The target was the putative N-acetyltransferase YycN from Streptomyces.

Target sequence: MMLSMKEAMRQELVRLRLMTEAEYAEYEPYVIADYAQRNVAAGTFTQGEAMERARTDFAKLLPQGASTADNYLHAVEDPSGERVGNLWYAIRRSAGNTTAFILNMEIFAEHQGRGFGRGLLHACAQDAAGHGARAVEIQILGSEDEKRSLFRSVGMLEKRIVMTWNLKDSGEVEGER

Starting antibody Fv, numbered sequentially along each chain: VH: EVKLVESEGGLVQPGSSMKFSCTASGFSIIHYIMAWVRQVPGKGLEWVANIAAFVDRTDYLDSLKSRFIISRDNAKNILYLQMSSLKSEDTATYYCARVRSDGLMAYWGQGTTLTVSS VL: DIVMTQSQKFMSTSVGDRVSVTCKASQNVGNNVAWYQQKPGQSPKALIYSASTRVSGVPDRFTGSGSGTDFTLTINNVQSEDLAYFCQQYVNRKATFGGGTKLEIK

Structure prediction before any mutation:
Amino acid sequence: MMLSMKEAMRQELVRLRLMTEAEYAEYEPYVIADYAQRNVAAGTFTQGEAMERARTDFAKLLPQGASTADNYLHAVEDPSGERVGNLWYAIRRSAGNTTAFILNMEIFAEHQGRGFGRGLLHACAQDAAGHGARAVEIQILGSEDEKRSLFRSVGMLEKRIVMTWNLKDSGEVEGER
Amino acid sequence: EVKLVESEGGLVQPGSSMKFSCTASGFSIIHYIMAWVRQVPGKGLEWVANIAAFVDRTDYLDSLKSRFIISRDNAKNILYLQMSSLKSEDTATYYCARVRSDGLMAYWGQGTTLTVSS
Amino acid sequence: DIVMTQSQKFMSTSVGDRVSVTCKASQNVGNNVAWYQQKPGQSPKALIYSASTRVSGVPDRFTGSGSGTDFTLTINNVQSEDLAYFCQQYVNRKATFGGGTKLEIK
């Protein structure tokens, strides 16, 4: 099966390069802070606890840092070698299924709107297939609704949706019929 | 469009201090290694300092690290070079540059000239 | 520190010639060498990285070669401007430039 011209061009838009140890040392505090702030914005962390919870979560996810087994941390580069983003995914194996779970993906704001996000997803899928993955999954926060159209555009399907009904202090629910 | 614009240069006396700024547009400086490089008349290019992507780790030419401080303001997208105890050998054109992880300095400012003279 | 030596500071040449600019590192730098062009009164412009890879948009008359300690920038079809060329190494997060080679065009 031959790739379409559009698919081939998207796969050529970005290159994945594993982070060096020096790059990981700079990435780690950055991605922890980003994760903390994204969860504050989504209401899953309070501002006061956000960094402590984020550090605790990352210590569990990457106990050996960039060398942690089944975790692949990449600098995302354009064809000229310029860094345009980051990708971290983990291979998870369960009940005969192998999935690549994206823990962090980012196209820097100044590079958005140029197809790099779609290119990154295709590059991730190809890279993860080389590790035996049959699916690529990501969990997005409710506050990140703009990302859903990107994921749908490459054929990803929603698997689980969590809905929250915030109740008022008195227990009354507004607009209930 | 990536652009780097250094602040105005100057003529100062030995022992003085001076601070250059470099205003970046077309990208966010937090995402990239940033550098200062100077060109001393007759000696070519000399790397001065780097500041890392994402964090404020700095590296300096050993002979300058007691007198020069690289820093940045990510919110304003400005890179700085604070220079103190200036000497006549610090006379040079100073460039800011964006640096790739492999060391390539793909983007340079137009340069700004410091003259240290009595 | 790693010293980058460009032994020829000046080279006389003519429009259309082929010229080789050399650079020697004081210790093995692998292929971690870049080349820059500088016109009078202008900032440097990146030409080559990883010893032999052209920066996007750089004409193919510029060719880089070498590894380890000995590196060469070959310029085919020399143009009619006085230009300076610098090599650069980058290991351990510190850069060192060669002293530069200026072409004098007759």

All structures and binding effects described here came from a structure prediction model, and none was measured at the bench.

## Trial 1: light A95M

Light A95, in CDR-L3, had no consistent contact with the target. With methionine there, the Fv was predicted to bind much more weakly than the starting design. The model could not place it reliably, and no original contact explained the loss.

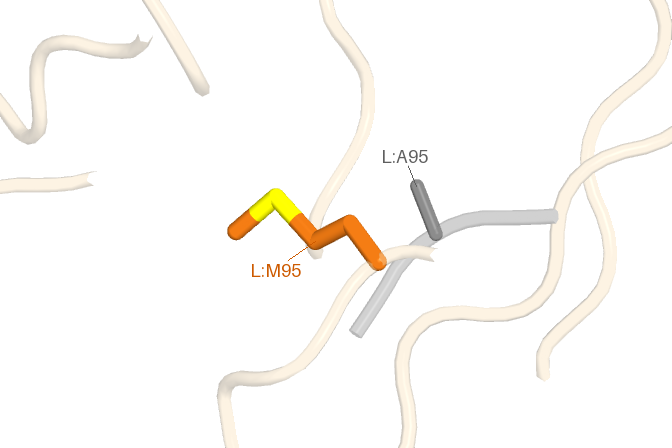
Light A95M, with no target residue near enough to draw; close-ups show the old side chain in gray, the new in orange and target residues in blue. The close-ups each come from a single predicted structure, whose polar contacts are dashed; the text follows the consensus of the predictions, so the two can differ.

## Trial 2: light N32Y

Light N32, in CDR-L1, also lacked a regular partner on the target. Tyrosine was expected to reduce affinity, and the binding mode became uncertain. The larger ring may have disturbed neighboring loops, though the contacts offered no explanation.

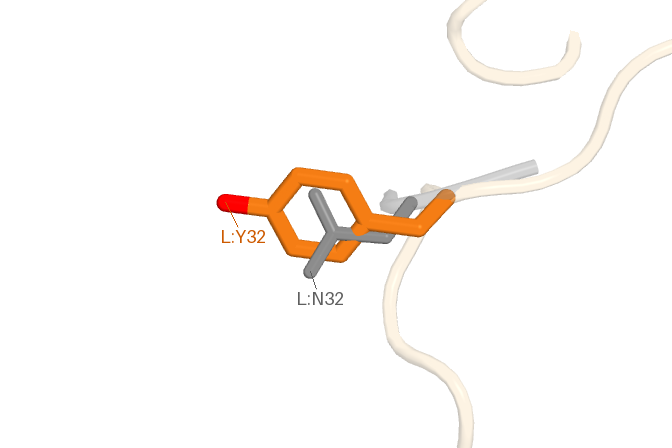
Light N32Y, with no target residue close enough to show.

## Trial 3: heavy F54S

Heavy F54, in CDR-H2, lay against target E26, Y30, R83 and F108. The serine variant was predicted to bind far more weakly and had no dependable placement. A small polar side chain probably could not replace a ring nestled among aromatic residues and the aliphatic stems of charged ones.

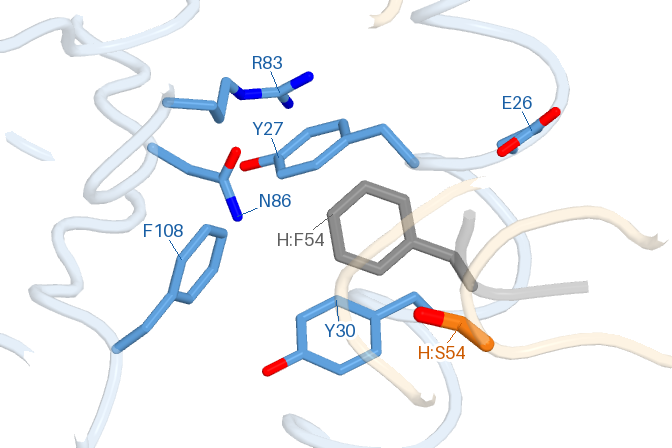
Heavy F54S with target E26, Y27, Y30, R83, N86 and F108.

## Trial 4: heavy F27L/light Y49E

Heavy F27, in CDR-H1, rested on target E110, while light Y49, in the framework, grazed target S80. Substituting leucine and glutamate was expected to reduce affinity sharply, and no convincing complex emerged. Leucine may have supported the loop poorly, or glutamate may have been repelled by this acidic site.

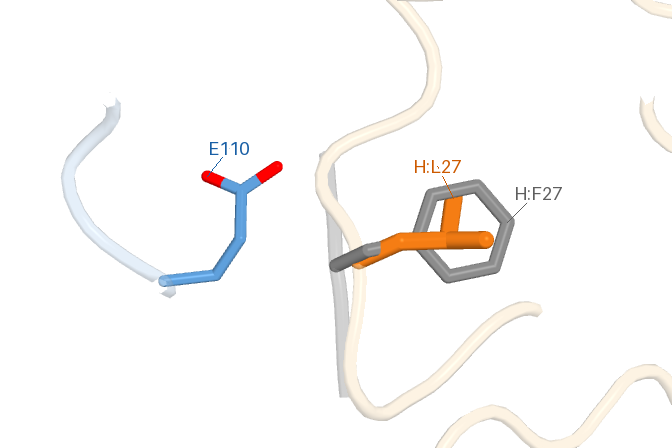
Heavy F27L beside target E110.

## Trial 5: heavy S101R

In CDR-H3, heavy S101 hydrogen-bonded to target R17 and E23. Arginine was predicted to make binding much weaker, leaving the Fv's position unresolved. It was plausibly too long for the site, and could have brought positive charge close to target R17.

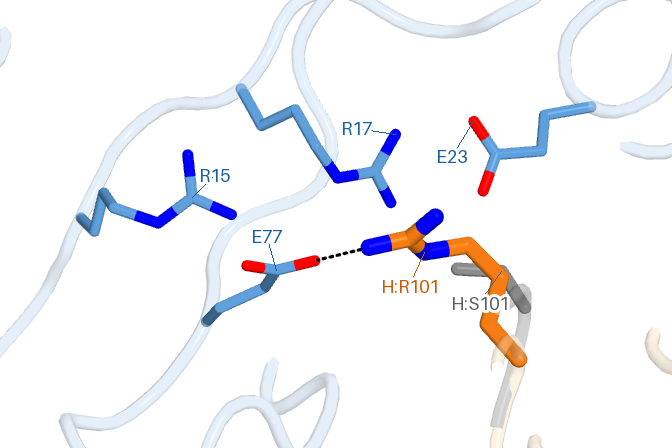
Heavy S101R with target R15, R17, E23 and E77.

## Trial 6: heavy S28N

Heavy S28, in CDR-H1, made a backbone hydrogen bond to target E110. Asparagine was expected to enhance affinity, and this variant replaced the starting design as the best design so far.

Heavy N28 kept the backbone bond and added further hydrogen bonding and packing with target E110. The longer amide side chain probably engaged the glutamate more fully, outweighing the loss of the bond between heavy S101 and target E23.

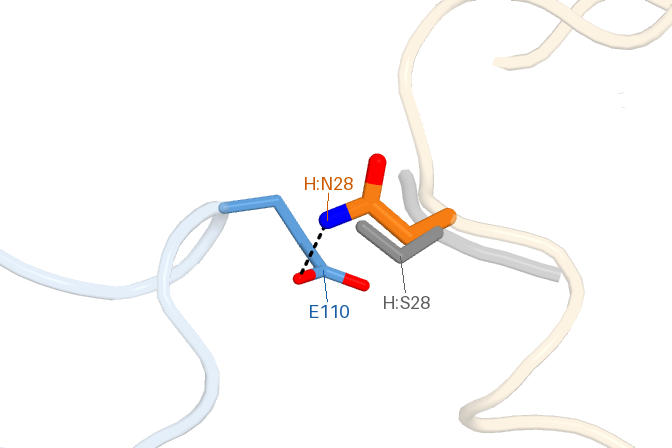
Heavy S28N beside target E110.

## Trial 7: heavy R98K

Heavy R98, at the base of CDR-H3, formed a salt bridge with target E82. The lysine variant was predicted to bind more tightly, and the substitution was carried forward with heavy S28N.

Lysine preserved the bridge. Heavy Y32 now hydrogen-bonded to and leaned on target E82, while heavy R100 stopped packing there. The slimmer cation may have let the tyrosine share the glutamate.

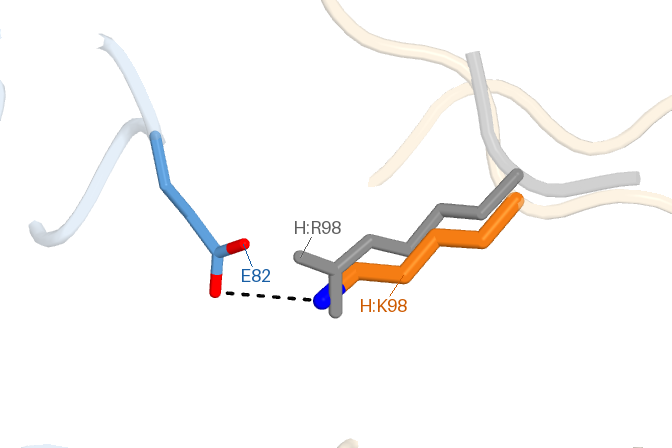
Heavy R98K beside target E82.

## Trial 8: heavy F27K/N28H

In CDR-H1, heavy F27 now only brushed target E110, which heavy N28 held through hydrogen bonds and packing. Lysine and histidine together were expected to reduce affinity greatly relative to the best design so far.

Heavy K27 gained a salt bridge to target E82 and packed against it and target H111. Heavy H28 retained only the backbone bond and packing with target E110, and heavy V55 lost touch with target P29. The new bridge apparently could not offset losing the amide, the phenyl ring or both.

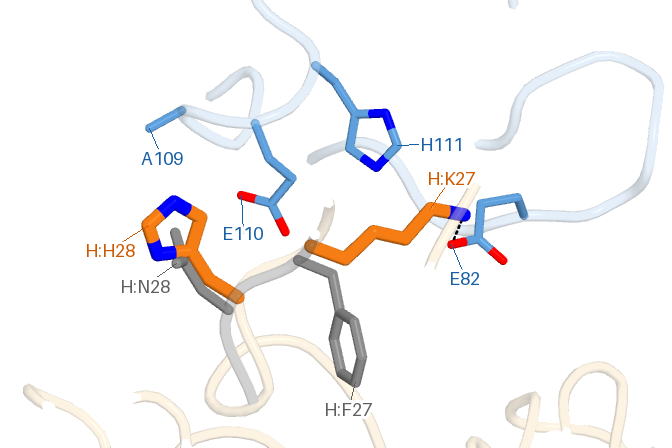
Heavy F27K/N28H with target E82, A109, E110 and H111.

## Trial 9: heavy V55I/R100N

Heavy V55, in CDR-H2, sat against target helix residues E26 and P29. Heavy R100, in CDR-H3, hydrogen-bonded to the backbone of target S80 and lay on target G81. The double variant was predicted to bind far more weakly, with no trustworthy orientation. Isoleucine may have crowded the helix, or asparagine may have fallen short of the target loop.

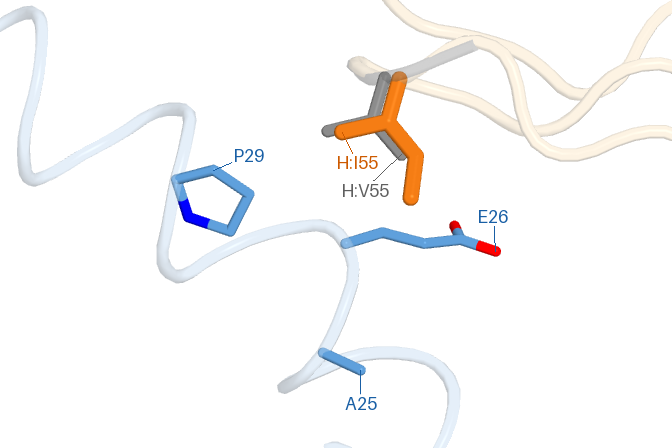
Heavy V55I with target A25, E26 and P29.

## Trial 10: heavy F54Y/light V55A

Heavy F54 at this stage contacted target Y30, R83 and F108, whereas light V55, in CDR-L2, had no persistent contact. Tyrosine and alanine were expected to leave affinity about the same and were not kept.

The tyrosine packed against target E26, Y27 and Y30 and hydrogen-bonded to target N86. CDR-H1 gained packing on target Y30 and F108, but heavy H31 lost its hydrogen bond to target E110. Gains and losses seemed to cancel.

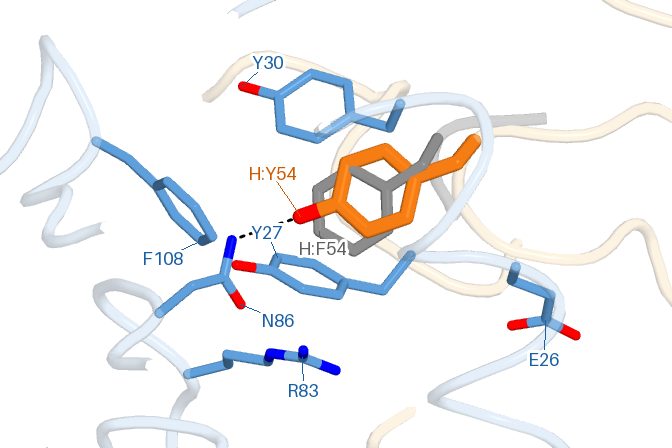
Heavy F54Y with target E26, Y27, Y30, R83, N86 and F108.

## Trial 11: heavy H31R

Heavy H31, in CDR-H1, lay against target F108 and hydrogen-bonded to target E110. Arginine was expected to reduce affinity severely, and the model settled on no clear arrangement. Despite the nearby negative charge, a compact polar ring probably suited this spot better than a long, flexible cation.

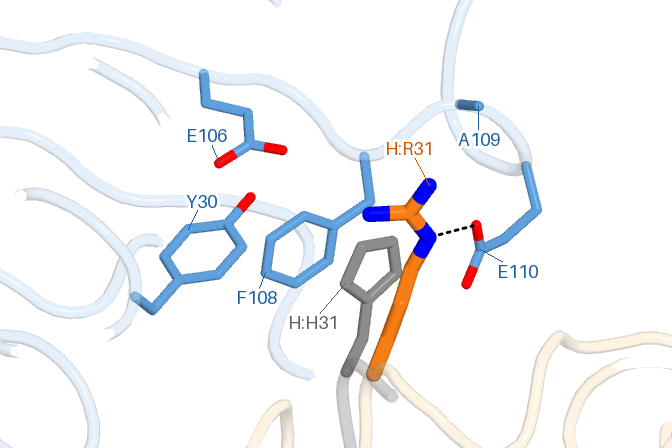
Heavy H31R with target Y30, E106, F108, A109 and E110.

## Trial 12: heavy F54Y

Tyrosine again replaced heavy F54, the ring touching target Y30, R83 and F108, this time alone. The variant was predicted to bind about as tightly as the best design so far, which stayed in place.

The new ring lay on target E26 and Y30 and hydrogen-bonded to target N86, but left target R83 and F108. Heavy H31 again lost its bond to target E110. Taken with the serine result, this suggested that the aromatic ring mattered and the added hydroxyl merely traded contacts.

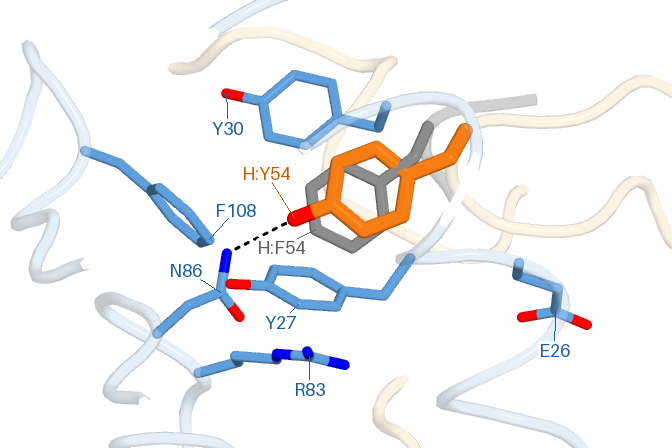
Heavy F54Y among target E26, Y27, Y30, R83, N86 and F108.

## Trial 13: heavy I29T/light K94H

Neither heavy I29, in CDR-H1, nor light K94, in CDR-L3, touched the target consistently. Threonine and histidine together were expected to enhance affinity, and both joined the best design so far.

Neither new residue made a lasting contact either. However, neighboring light R93 gained a salt bridge to target E26, while heavy S101 lost its bond to target R17. The benefit was probably indirect, through loop positioning, and could not be assigned to either substitution alone.

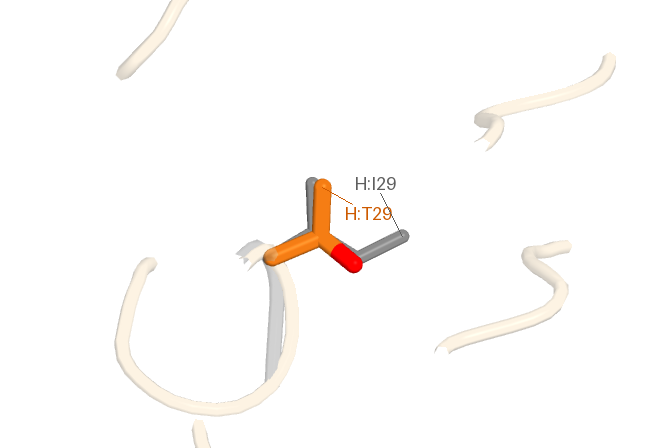
Heavy I29T, with no target residue within drawing range.

## Trial 14: heavy Y32W/light Y49L

Heavy Y32, in CDR-H1, hydrogen-bonded to target E82, H111 and the R83 backbone, and packed against target E82, R83 and F108. Light Y49 skimmed target S80. With tryptophan and leucine, the Fv was predicted to bind much more weakly and could not be positioned reliably. Tryptophan, bulkier and lacking the hydroxyl, could have broken that network, although the leucine may also have contributed.

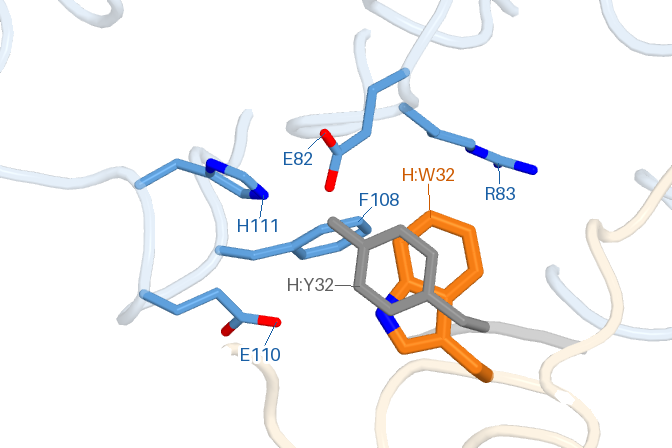
Heavy Y32W with target E82, R83, F108, E110 and H111.

## Trial 15: heavy R57A

Heavy R57, in CDR-H2, had begun with a salt bridge to target E26 but by now scarcely reached it. Alanine was expected to leave affinity essentially unchanged and was not adopted. It made no regular contact, and heavy I30 lost its packing on target Y30. The arginine was perhaps dispensable because light R93 now paired with target E26.

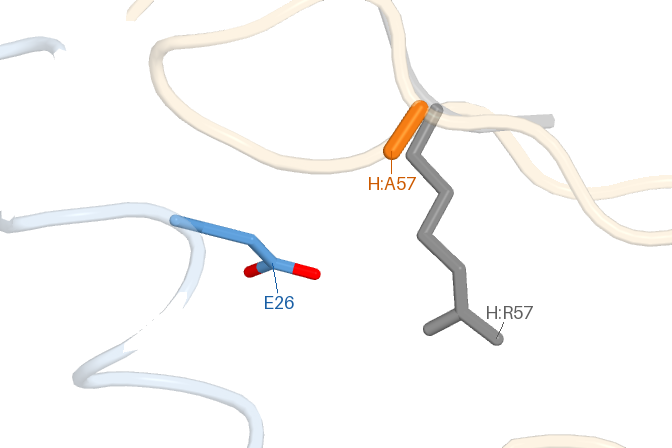
Heavy R57A beside target E26.

## Trial 16: heavy N28S/D102S

Heavy N28 hydrogen-bonded to and packed against target E110, while heavy D102, in CDR-H3, had no stable partner on the target. With serine at both positions, the Fv was predicted to bind more weakly.

Heavy S28 kept the hydrogen bonding but not the packing, and heavy S102 remained unengaged. Light R93 lost its bridge to target E26, although heavy R57 packed there and heavy S101 regained target R17. This fitted the earlier preference for asparagine, without excluding a role for the aspartate.

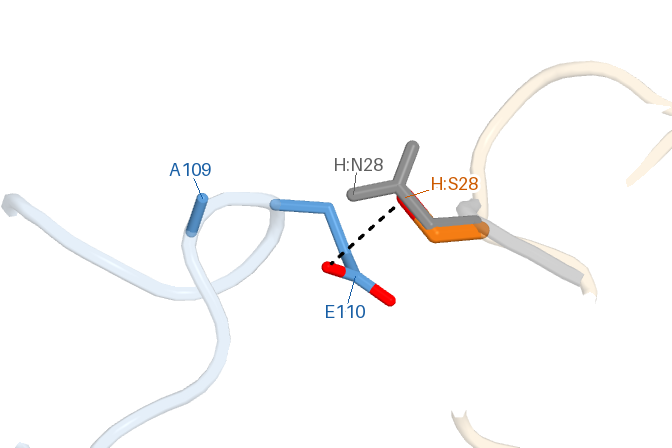
Heavy N28S with target A109 and E110.

## Trial 17: heavy F27Y/R100Q

Heavy F27 made glancing contact with target E110, and heavy R100 hydrogen-bonded to the backbone of target S80. Tyrosine and glutamine together were expected to reduce affinity.

Heavy Y27 remained marginal, and heavy Q100 merely brushed target S80, G81 and E82. Heavy S101, which had recovered its bond to target E23, switched to target E77. Losing the arginine's hold on the target backbone was a plausible cause, but neither substitution was tested alone.

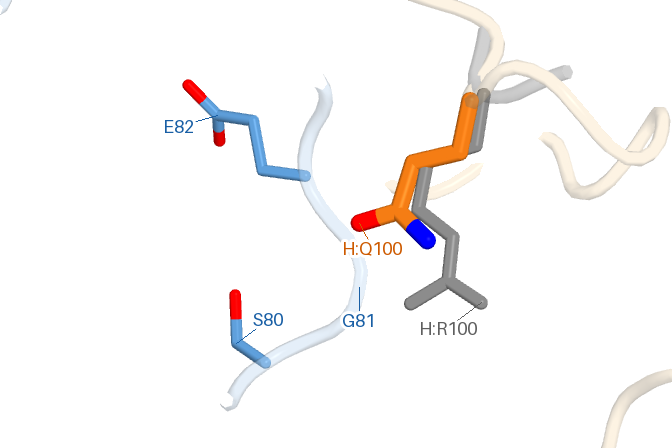
Heavy R100Q with target S80, G81 and E82.

## The final design and what the target favored

The best design overall came from trial 13 and carried heavy S28N/I29T/R98K and light K94H. It was predicted to bind far more tightly than the starting design, with a confidently modelled interface.

Final sequence: VH: EVKLVESEGGLVQPGSSMKFSCTASGFNTIHYIMAWVRQVPGKGLEWVANIAAFVDRTDYLDSLKSRFIISRDNAKNILYLQMSSLKSEDTATYYCAKVRSDGLMAYWGQGTTLTVSS VL: DIVMTQSQKFMSTSVGDRVSVTCKASQNVGNNVAWYQQKPGQSPKALIYSASTRVSGVPDRFTGSGSGTDFTLTINNVQSEDLAYFCQQYVNRHATFGGGTKLEIK

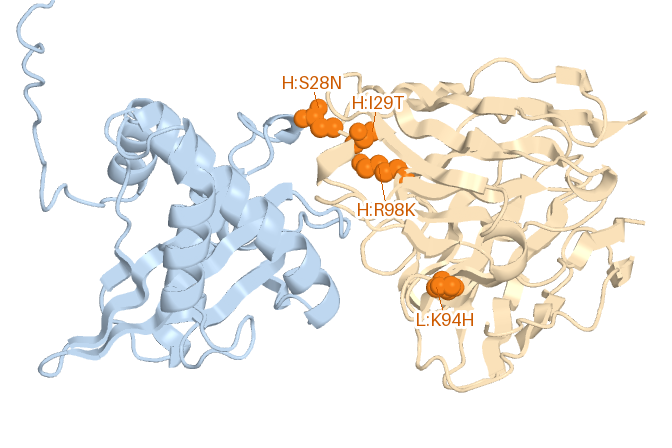
The whole final complex, with the target in pale blue, the binder in pale orange and side chains that differ from the start as orange spheres.

The predictions favored a mostly heavy-chain interface that met the target's glutamates with well-fitted partners: heavy N28 and H31 for target E110, heavy K98 and Y32 for target E82, and light R93 for target E26. They also favored an aromatic ring, phenylalanine or tyrosine, at heavy 54 against target Y30, and a small polar residue at heavy 101. Compact heavy A52 and V55 lay along the target helix and heavy R100 reached the target S80 backbone, though none of these was varied alone.

The predictions argued against adding positive charge simply because the site is acidic, since arginine at heavy 31 or 101 was costly. They also disfavored removing the ring at heavy 54 and enlarging light 32 or 95, even though those light-chain positions had no consistent contact with the target.